# An antibody Fv against a helical face of formate dehydrogenase

## The covered surface

The binder covers a mostly helical face of formate dehydrogenase from an unclassified Porticoccaceae bacterium. Methionines, aromatic rings and a short loop occupy the middle, with charged side chains around the rim.

Target sequence: MSESKLQRLVDMINQIALNMSANGGEQMVADQVAQHLEKFWAPPMKALITQQPLGVDIGLTPIAQIAVQSLLKIQQAKLD

Starting Fv: VH: QVQLQESGPGLVAPSQSLSITCTVSGFSLTSYAVNWVRQPPGKGLEWLGMITWDGDTMYNSALKSRLSISKDNSKSQVFLKMNSLHTDDTARYYCARQPIDEFDYWGQGTTLTVSS VL: DIVLTQSPASLSASVGETVTITCRASGNLINIIAWYQQKQGKSPQLLVYYADELADGVPSRFSGSGSGTQYSLKINSLQPDDFGSYYCQHHFLGLTTFGGGTKLEIK

Structure prediction before any mutation:
């Protein structure tokens, strides 16, 4: 189900970001997470995360939110 | 439903080149990455490389100089080419779909024998 | 490059027993690890991804666990159909590696 799939993806992003927090600064970790997601995750999977309505809290931790913001910047730069 | 099927030459002489085709159905190559994996007889799995949904490629560093992966999205085909074959390249060759970081669907594989 | 070391390389167990297969990594996998079952003469099949998420249709007697550099696949109440080889796999930034495999013989 799409609700269950969204929750699993959010949990995965939160855990990836948490587990990488020891690798360096928060922004560097967030950028590494975003690179991975953009390049290697299927577009339908990323869209579940990036196309949520404004103001909806899907449960991303603060560092994971930074990672999704970095992902959106990467995607926007490819459109430019 | 989702299927992947490999086809190749079966038997090739050393120093020749290999070309294997992975034909997919039930999903678009513009939406999923595809990976190539081989397995020598009686041995484990060895990752060869991948092609992303948007067409970028990555390769096993030990084999990179001999490998080329490409695709034709409109024909739903992914291609593996390998040059300068050795008898060590004898294996079953698989293609597999990657939705996240794991490989959720695999083809049946096709056997390549490299023999004089 | 990440190296995955599986242990044991082979094991035998009886139907109804519980077994654990381990995968050790040369670096932090950040839970990006999958487990595959390969029966003799067949293609690998996904069992577990992201360390502990069961793939669709996989019986709940399979479970994954671990963090950092050490991960495990546990099979409760072994069935005759569980024999075969098991592989762990990691992917990050386009690079994939497999463990060496574990052959499970049921006897």
């Amino acid at each position: 189900m799409s609700e269950s799939k969204l929750q699993r993806l959010v949990d995965m992003i939160n855990q990836i970001a948490l587990n990488m927090s020891a690798n360096g600064g928060e922004q560097m970790v967030a950028d590494q997470v975003a690179q991975h997601l953009e390049k290697f995750w299927a577009p339908p999977m990323k869209a579940l995360i990036t196309q949520q309505p404004l103001g909806v809290d899907i449960g991303l931790t603060p560092i994971a939110q930074i990672a999704v913001q970095s992902l959106l910047k990467i995607q926007q730069a490819k459109l430019d | 439903q989702v299927q992947l099927q490999e086809s190749g030459p079966g038997l090739v002489a050393p120093s020749q080149s290999l070309s294997i085709t992975c034909t997919v159905s039930g999903f678009s190559l513009t939406s999923y990455a595809v990976n190539w994996v081989r397995q020598p007889p009686g041995k484990g799995l060895e990752w060869l490389g991948m092609i992303t949904w948007d067409g970028d490629t990555m390769y096993n560093s030990a084999l990179k100089s001999r490998l080329s992966i490409s695709k034709d999205n409109s024909k739903s085909q992914v291609f593996l080419k390998m040059n300068s074959l050795h008898t060590d390249d004898t294996a079953r060759y698989y293609c597999a779909r990657q939705p996240i970081d794991e490989f959720d669907y695999w083809g049946q594989g096709t056997t390549l024998t490299v023999s004089s | 490059d990440i190296v995955l070391t599986q242990s044991p390389a082979s094991l035998s167990a009886s139907v109804g027993e519980t077994v654990t297969i381990t995968c050790r990594a040369s670096g932090n996998l950040i839970n990006i690890i999958a487990w595959y079952q390969q029966k003799q003469g067949k293609s690998p099949q996904l069992l577990v991804y992201y360390a502990d998420e069961l793939a669709d249709g996989v019986p709940s007697r399979f479970s994954g666990s671990g963090s950092g550099t050490q991960y495990s696949l546990k099979i409760n109440s072994l069935q005759p159909d569980d024999f075969g080889s098991y592989y762990c796999q990691h992917h990050f930034l386009g690079l994939t590696t497999f463990g060496g495999g574990t052959k499970l013989e049921i006897k």

All structures and binding effects here come from computation, and none has been measured. Binder residues are marked HC (heavy chain) or LC (light chain) and numbered sequentially along each chain; unmarked residues are the target's. Each variant is built on the running best and compared with it, and its mutations carry forward only if it ranks higher.

## The heavy chain from Glu38 to Met45

HC Trp53Val shrinks a CDR-H2 residue that packs on Pro43 and hydrogen-bonds to the Lys39 backbone. The variant ranks lower. Valine only grazes Glu38 and Lys39, and losing both the ring and its hydrogen bond probably explains the drop.

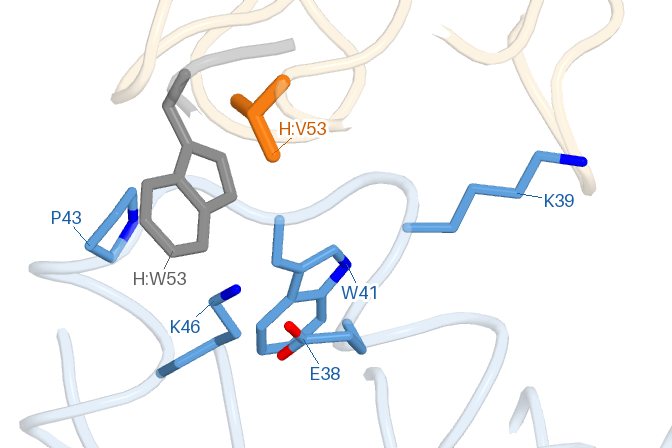
HC Trp53Val near Glu38, Lys39 and Pro43, with the old side chain gray, the new one orange and target residues blue. The close-ups each come from a single predicted structure, whose polar contacts are dashed; the discussion ignores those that don't recur across predictions.

HC Ser31Arg/Tyr32Arg replaces the CDR-H1 residues resting on Pro44 and Ala42, respectively. This pair ranks far lower, and no reliable binding geometry emerges. Two long cations may suit this small nonpolar patch poorly.

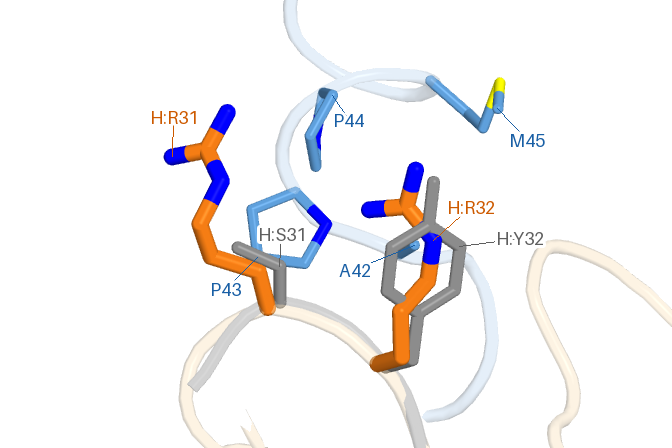
HC Ser31Arg/Tyr32Arg beside Ala42, Pro43 and Pro44.

HC Trp53Val/Pro99Ile/Ile100Met comes with LC Asp52Val. In CDR-H3, HC Pro99 makes a backbone hydrogen bond with Ala42, and HC Ile100 sits among Leu9, Met12, Trp41 and Met45. HC Trp53 lies on Pro43, while LC Asp52 has no lasting contact. The combination ranks higher and becomes the running best.

HC Ile99 keeps the backbone bond and adds packing on Met45, HC Met100 keeps its predecessor's partners, and LC Val52 stays clear of the target. Since HC Trp53Val hurts alone, the others presumably compensate, though none can be singled out.

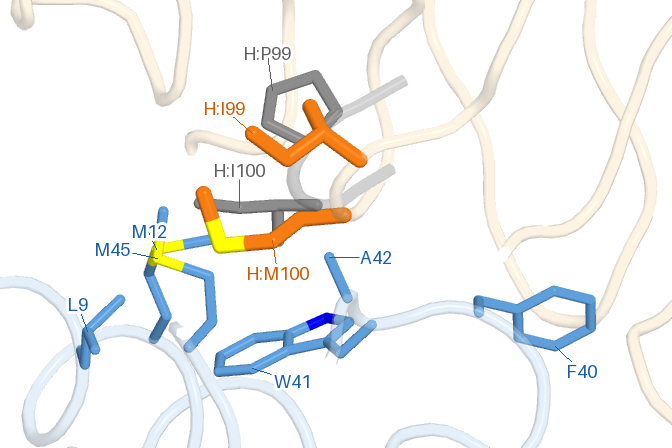
HC Pro99Ile/Ile100Met near Leu9, Met12, Trp41, Ala42 and Met45.

HC Val53Arg with LC Leu93His changes a valine brushing Glu38 and Lys39, and a CDR-L3 leucine lying on Met20 and His36. The result ranks lower. The arginine forms a salt bridge with Glu38 but also approaches Lys46 and Lys78, and the histidine retains only Met20. Either charge repulsion or lost packing could outweigh the bridge.

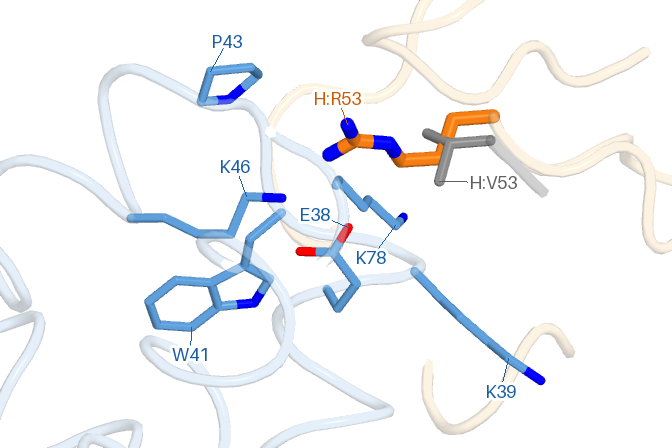
HC Val53Arg among Glu38, Lys46 and Lys78.

## CDR-H3 and the pocket beside Trp41

HC Met100Phe puts a ring where methionine meets Leu9, Met12, Trp41 and Met45. It ranks far lower. The partners are unchanged, so contacts alone do not explain this; a rigid ring may fit badly where a flexible chain can adapt.

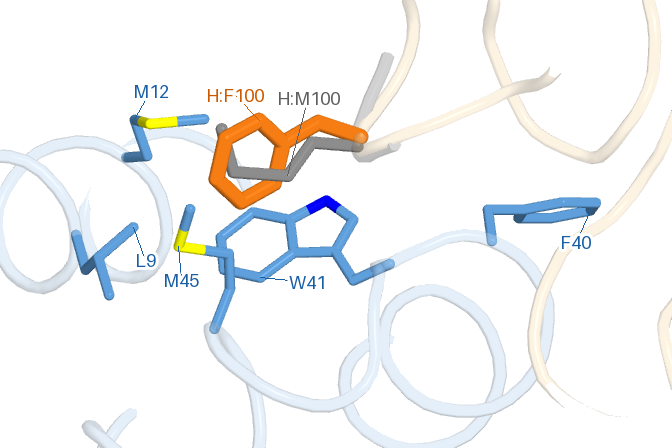
HC Met100Phe among Leu9, Met12, Trp41 and Met45.

HC Met100Ala trims the same side chain to a methyl group. The ranking is about level, so methionine stays. Alanine still touches Trp41 and Met45 but no longer reaches Leu9 or Met12. Filling this pocket apparently matters less than not overfilling it.

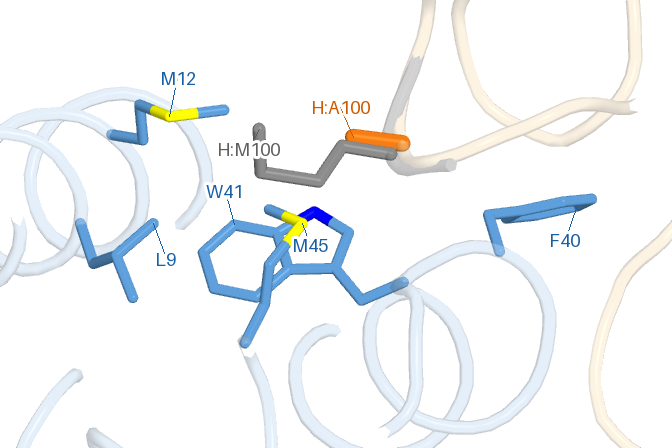
HC Met100Ala with Leu9, Met12, Trp41 and Met45.

HC Asp101Tyr with LC Phe92Gln replaces an aspartate hydrogen-bonded to His36 and a ring packed on Ile16, Met20 and His36. Together they rank lower. The tyrosine hydrogen-bonds to His36 and Trp41 and packs against them and Phe40, but the glutamine merely skims Asn19. Uncovering the hydrophobic patch may cost more than the tyrosine adds.

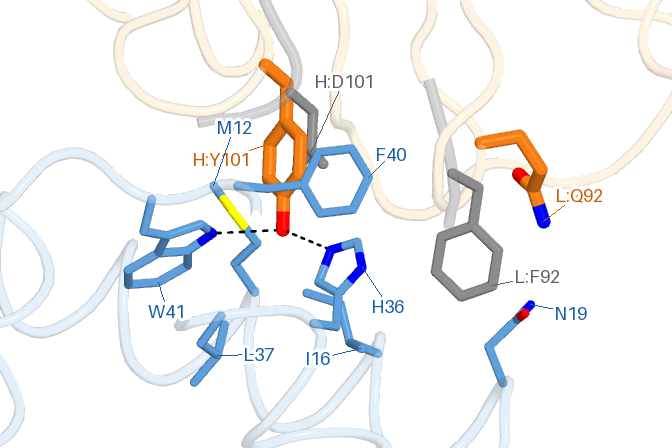
HC Asp101Tyr and LC Phe92Gln near Ile16, Asn19, His36, Phe40 and Trp41.

HC Thr52Asn/Ile99Pro/Met100Phe/Asp101Asn alters a light touch on Lys39 and Phe40, along with the CDR-H3 stretch that engages Ala42, the pocket and His36. The variant ranks far lower and cannot be placed confidently on the target. HC Met100Phe is damaging alone, which makes it a likely contributor.

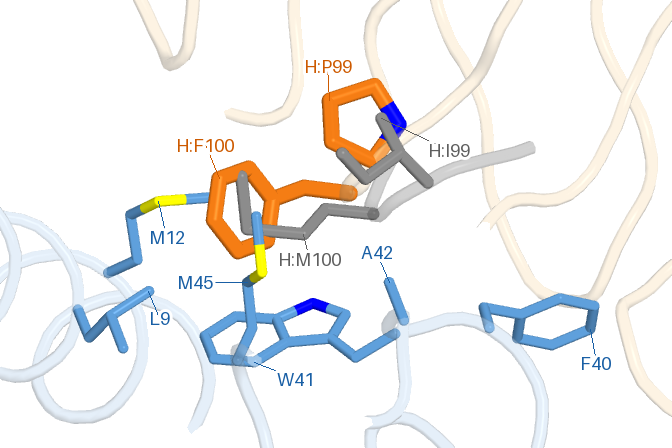
HC Ile99Pro/Met100Phe near Met12, Trp41, Ala42 and Met45.

## Around Ile16, His36 and Phe40

HC Asp101Ser is combined with LC Ile30Phe/Ile32Met/Leu93Val. The aspartate bonds to His36. In CDR-L1, LC Ile30 covers Gln15 and Asn19 and LC Ile32 covers Ile16, while LC Leu93 spans Met20 and His36. This set ranks lower. The serine loses the hydrogen bond, the phenylalanine keeps only Gln15, the methionine moves to Met12 and Gln15, and the valine leaves Met20. Thinner coverage of Ile16 and Met20 is one plausible cause.

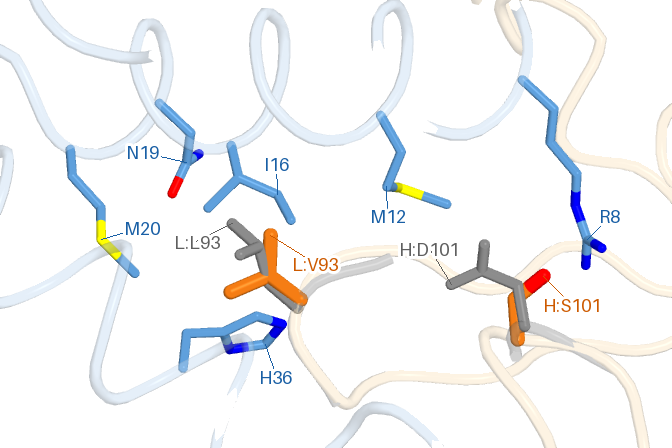
HC Asp101Ser and LC Leu93Val near Met12, Met20 and His36, with the old binder laid onto the new pose.

HC Gln98Gly/Asp101Asn changes a glutamine packed on Phe40 and, again, the partner of His36. It ranks below the running best. Glycine makes no lasting contact, and asparagine only brushes Phe40. Lost contacts or a floppier CDR-H3 could be responsible.

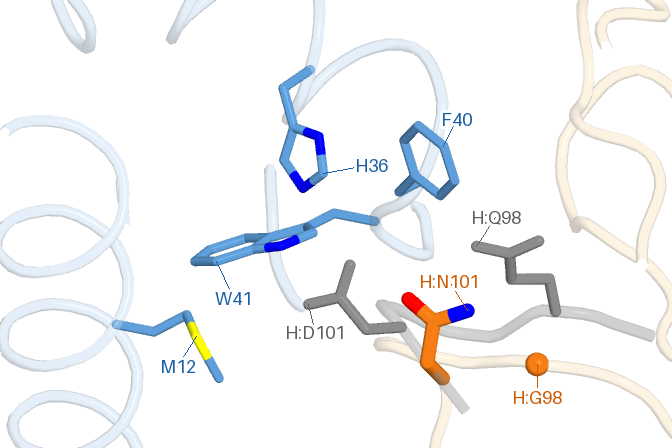
HC Gln98Gly/Asp101Asn near His36 and Phe40.

LC Ile30Pro replaces the isoleucine on Gln15 and Asn19. The design ranks far lower. Proline touches both, but LC Phe92 loses its packing on Ile16 and His36. Proline restricts the backbone, so it may reshape CDR-L1 and disturb the neighboring loop.

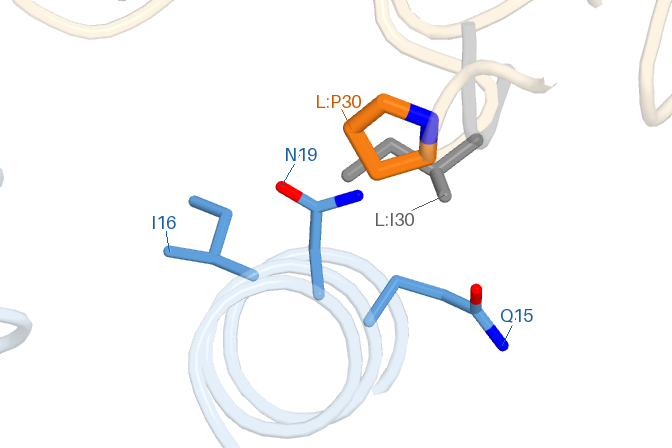
LC Ile30Pro beside Gln15, Ile16 and Asn19.

LC His91Trp enlarges a CDR-L3 residue that packs on Phe40. This variant ranks lower. Tryptophan also reaches Met12 and Trp41, but the binder shifts and CDR-H1 comes away from Ala42 and Pro43. The larger ring seems to gain local contact at the expense of the overall fit.

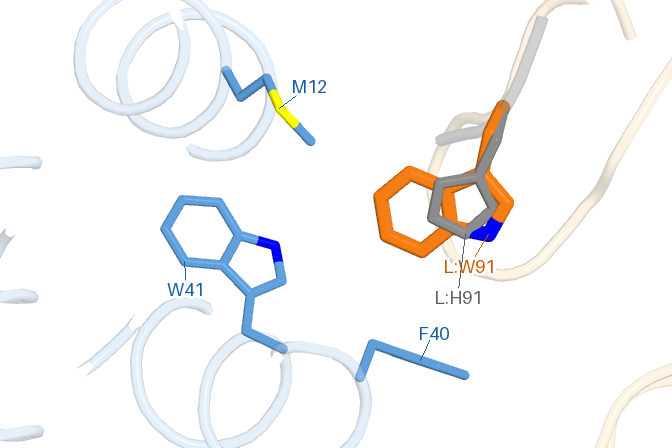
LC His91Trp near Met12, Phe40 and Trp41, with the old binder laid onto the new pose.

HC Ser31Met with LC Gly94Arg lengthens a serine now resting on Pro43 and a glycine just touching Phe40. The pair ranks lower. Methionine finds only Pro43 and arginine no stable partner, while HC Asp54 trades its salt bridge with Lys78 for one with Lys39. CDR-L3 may need glycine's flexibility, but neither mutation is tested alone.

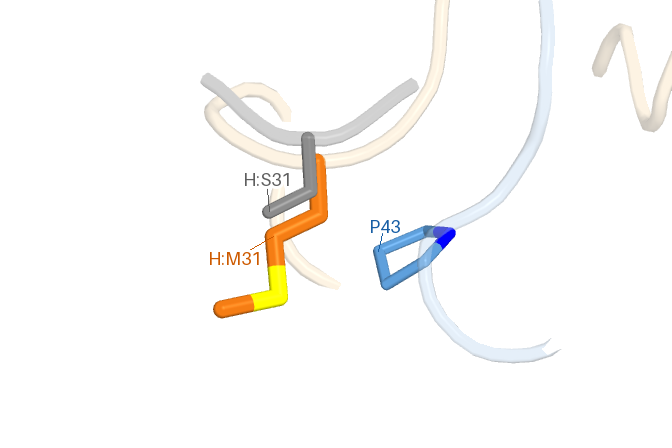
HC Ser31Met beside Pro43.

## CDR-L3 near Met20 and CDR-H3 near Ala42

LC Leu93Tyr gives an aromatic ring to the position lying on Met20 and His36. It ranks higher, and the tyrosine enters the running best. It keeps both contacts, extends to Gln35 and makes a backbone hydrogen bond to His36. A broad ring probably covers this helical surface better than leucine does.

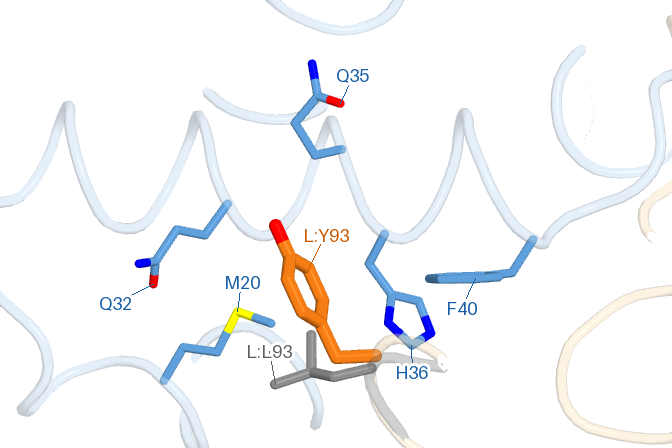
LC Leu93Tyr against Met20, Gln35 and His36.

HC Thr52Gln/Asp54Trp/Met100Ile comes with LC Tyr93Lys. The outgoing residues respectively pack on Lys39, pair with Lys78, fill the pocket and cover Met20, Gln35 and His36. The variant ranks far lower, with no dependable pose. Removing the salt bridge and swapping the ring for a charge are both plausible causes.

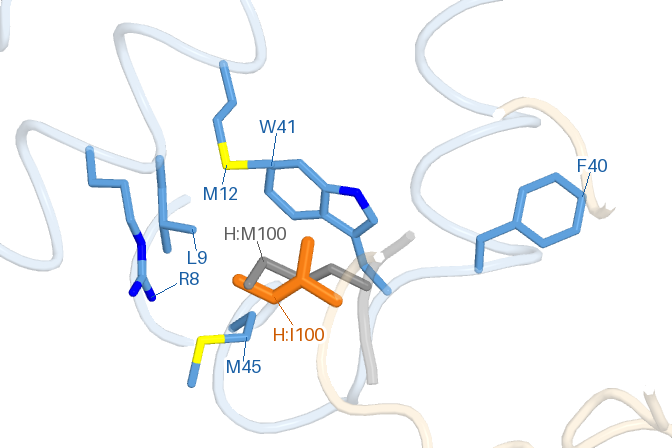
HC Met100Ile among Leu9, Met12, Trp41 and Met45.

HC Ile99Tyr with LC Tyr93Phe changes the isoleucine that bonds to Ala42 and packs on Met45, and removes the hydroxyl from the ring over Met20, Gln35 and His36. This pair ranks higher and takes over as the running best. HC Tyr99 keeps its predecessor's contacts and also packs on Ala42. LC Phe93 lies on Ile16, Met20, Gln32 and His36. Both it and HC Asp101 lose their hydrogen bonds to His36, so better nonpolar packing is the likelier gain, from either ring or both.

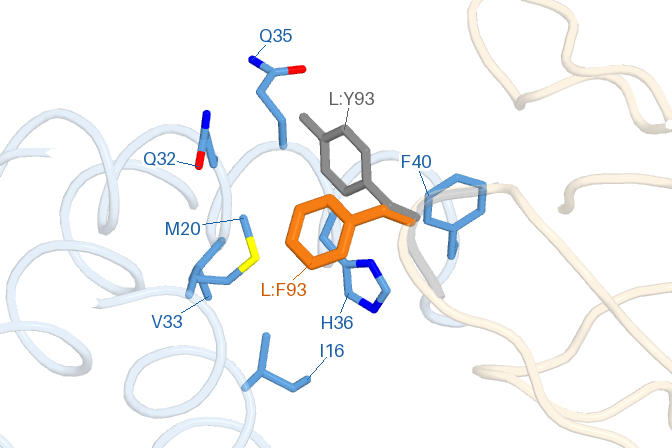
LC Tyr93Phe among Ile16, Met20, Gln32 and His36.

HC Ser31Gly/Tyr99Asn/Met100Tyr joins LC Tyr49Arg. The old heavy-chain residues touch Pro43, Ala42 with Met45, and the pocket, respectively; the light-chain framework tyrosine grazes Arg8. The outcome ranks far lower. Glycine and asparagine barely reach the target, and arginine has no steady contact. HC Tyr100 adds a backbone bond with Phe40, but may crowd the pocket as phenylalanine seems to.

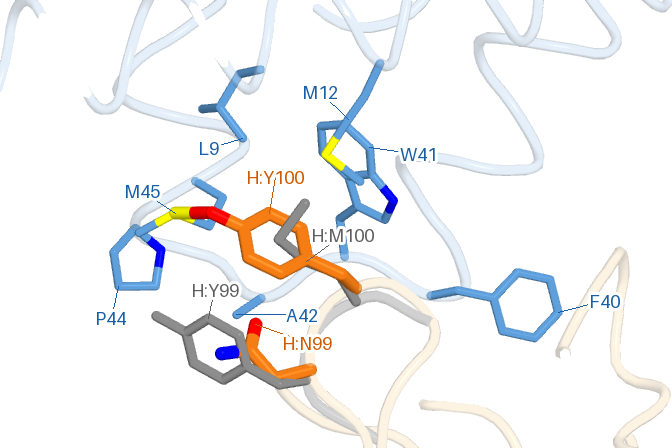
HC Tyr99Asn/Met100Tyr near Phe40, Trp41, Ala42 and Met45.

HC Tyr99Asn with LC Gly94Arg replaces the ring on Ala42 and Met45 and the glycine beside Phe40. These mutations rank far lower. Asparagine hydrogen-bonds to the Ala42 backbone but loses the packing, arginine sits near the like-charged Lys39, and HC Asp54 loses Lys78. Weaker packing and repulsion may both contribute.

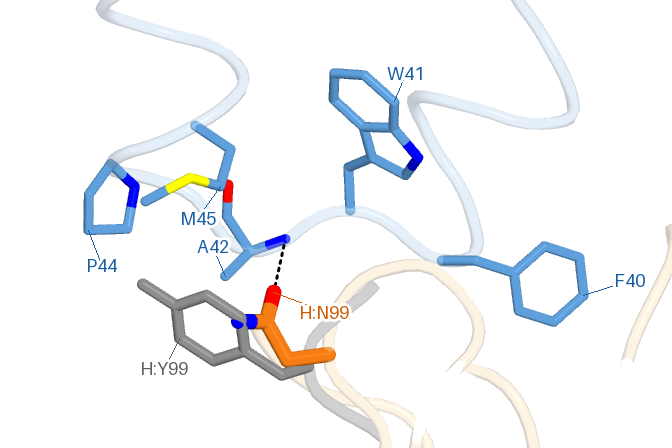
HC Tyr99Asn near Ala42 and Met45.

## What this target wants

The best design overall carries HC Trp53Val/Pro99Tyr/Ile100Met and LC Asp52Val/Leu93Phe. It ranks far higher than the start, and its interface is predicted with confidence.

Final Fv: VH: QVQLQESGPGLVAPSQSLSITCTVSGFSLTSYAVNWVRQPPGKGLEWLGMITVDGDTMYNSALKSRLSISKDNSKSQVFLKMNSLHTDDTARYYCARQYMDEFDYWGQGTTLTVSS VL: DIVLTQSPASLSASVGETVTITCRASGNLINIIAWYQQKQGKSPQLLVYYAVELADGVPSRFSGSGSGTQYSLKINSLQPDDFGSYYCQHHFFGLTTFGGGTKLEIK

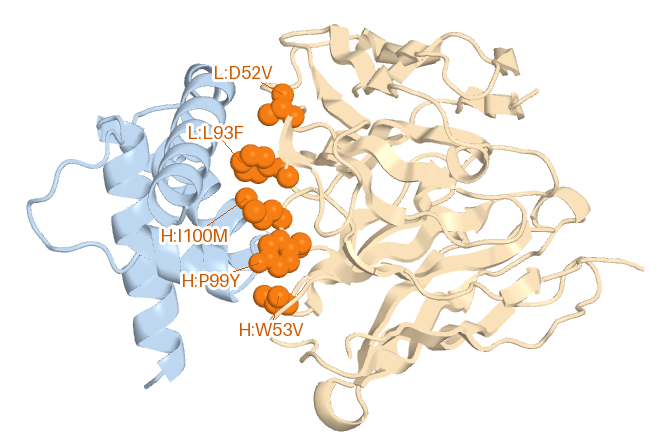
The whole final complex, with the target pale blue, the binder pale orange and side chains that differ from the start as orange spheres.

The predictions favor nonpolar coverage of two patches. Over Ile16, Met20 and His36, they favor aromatic rings at LC 92 and LC 93, supported by isoleucines at LC 30 and LC 32. At Ala42 and Met45, they favor a large hydrophobic side chain at HC 99 with its backbone bond preserved. HC 100 suits methionine, and alanine does about as well.

At the rim, the best design keeps acidic residues opposite basic ones: HC Asp54 with Lys78, HC Asp56 with Lys39, and LC Glu53 with Arg8. The individual contributions of these pairs are untested.

The predictions argue against an aromatic ring at HC 100, tryptophan at LC 91 and proline at LC 30. Less directly, because the evidence comes from combined mutations, they discourage small polar replacements on the nonpolar patches and added arginines in CDR-H1 or near the target's lysines.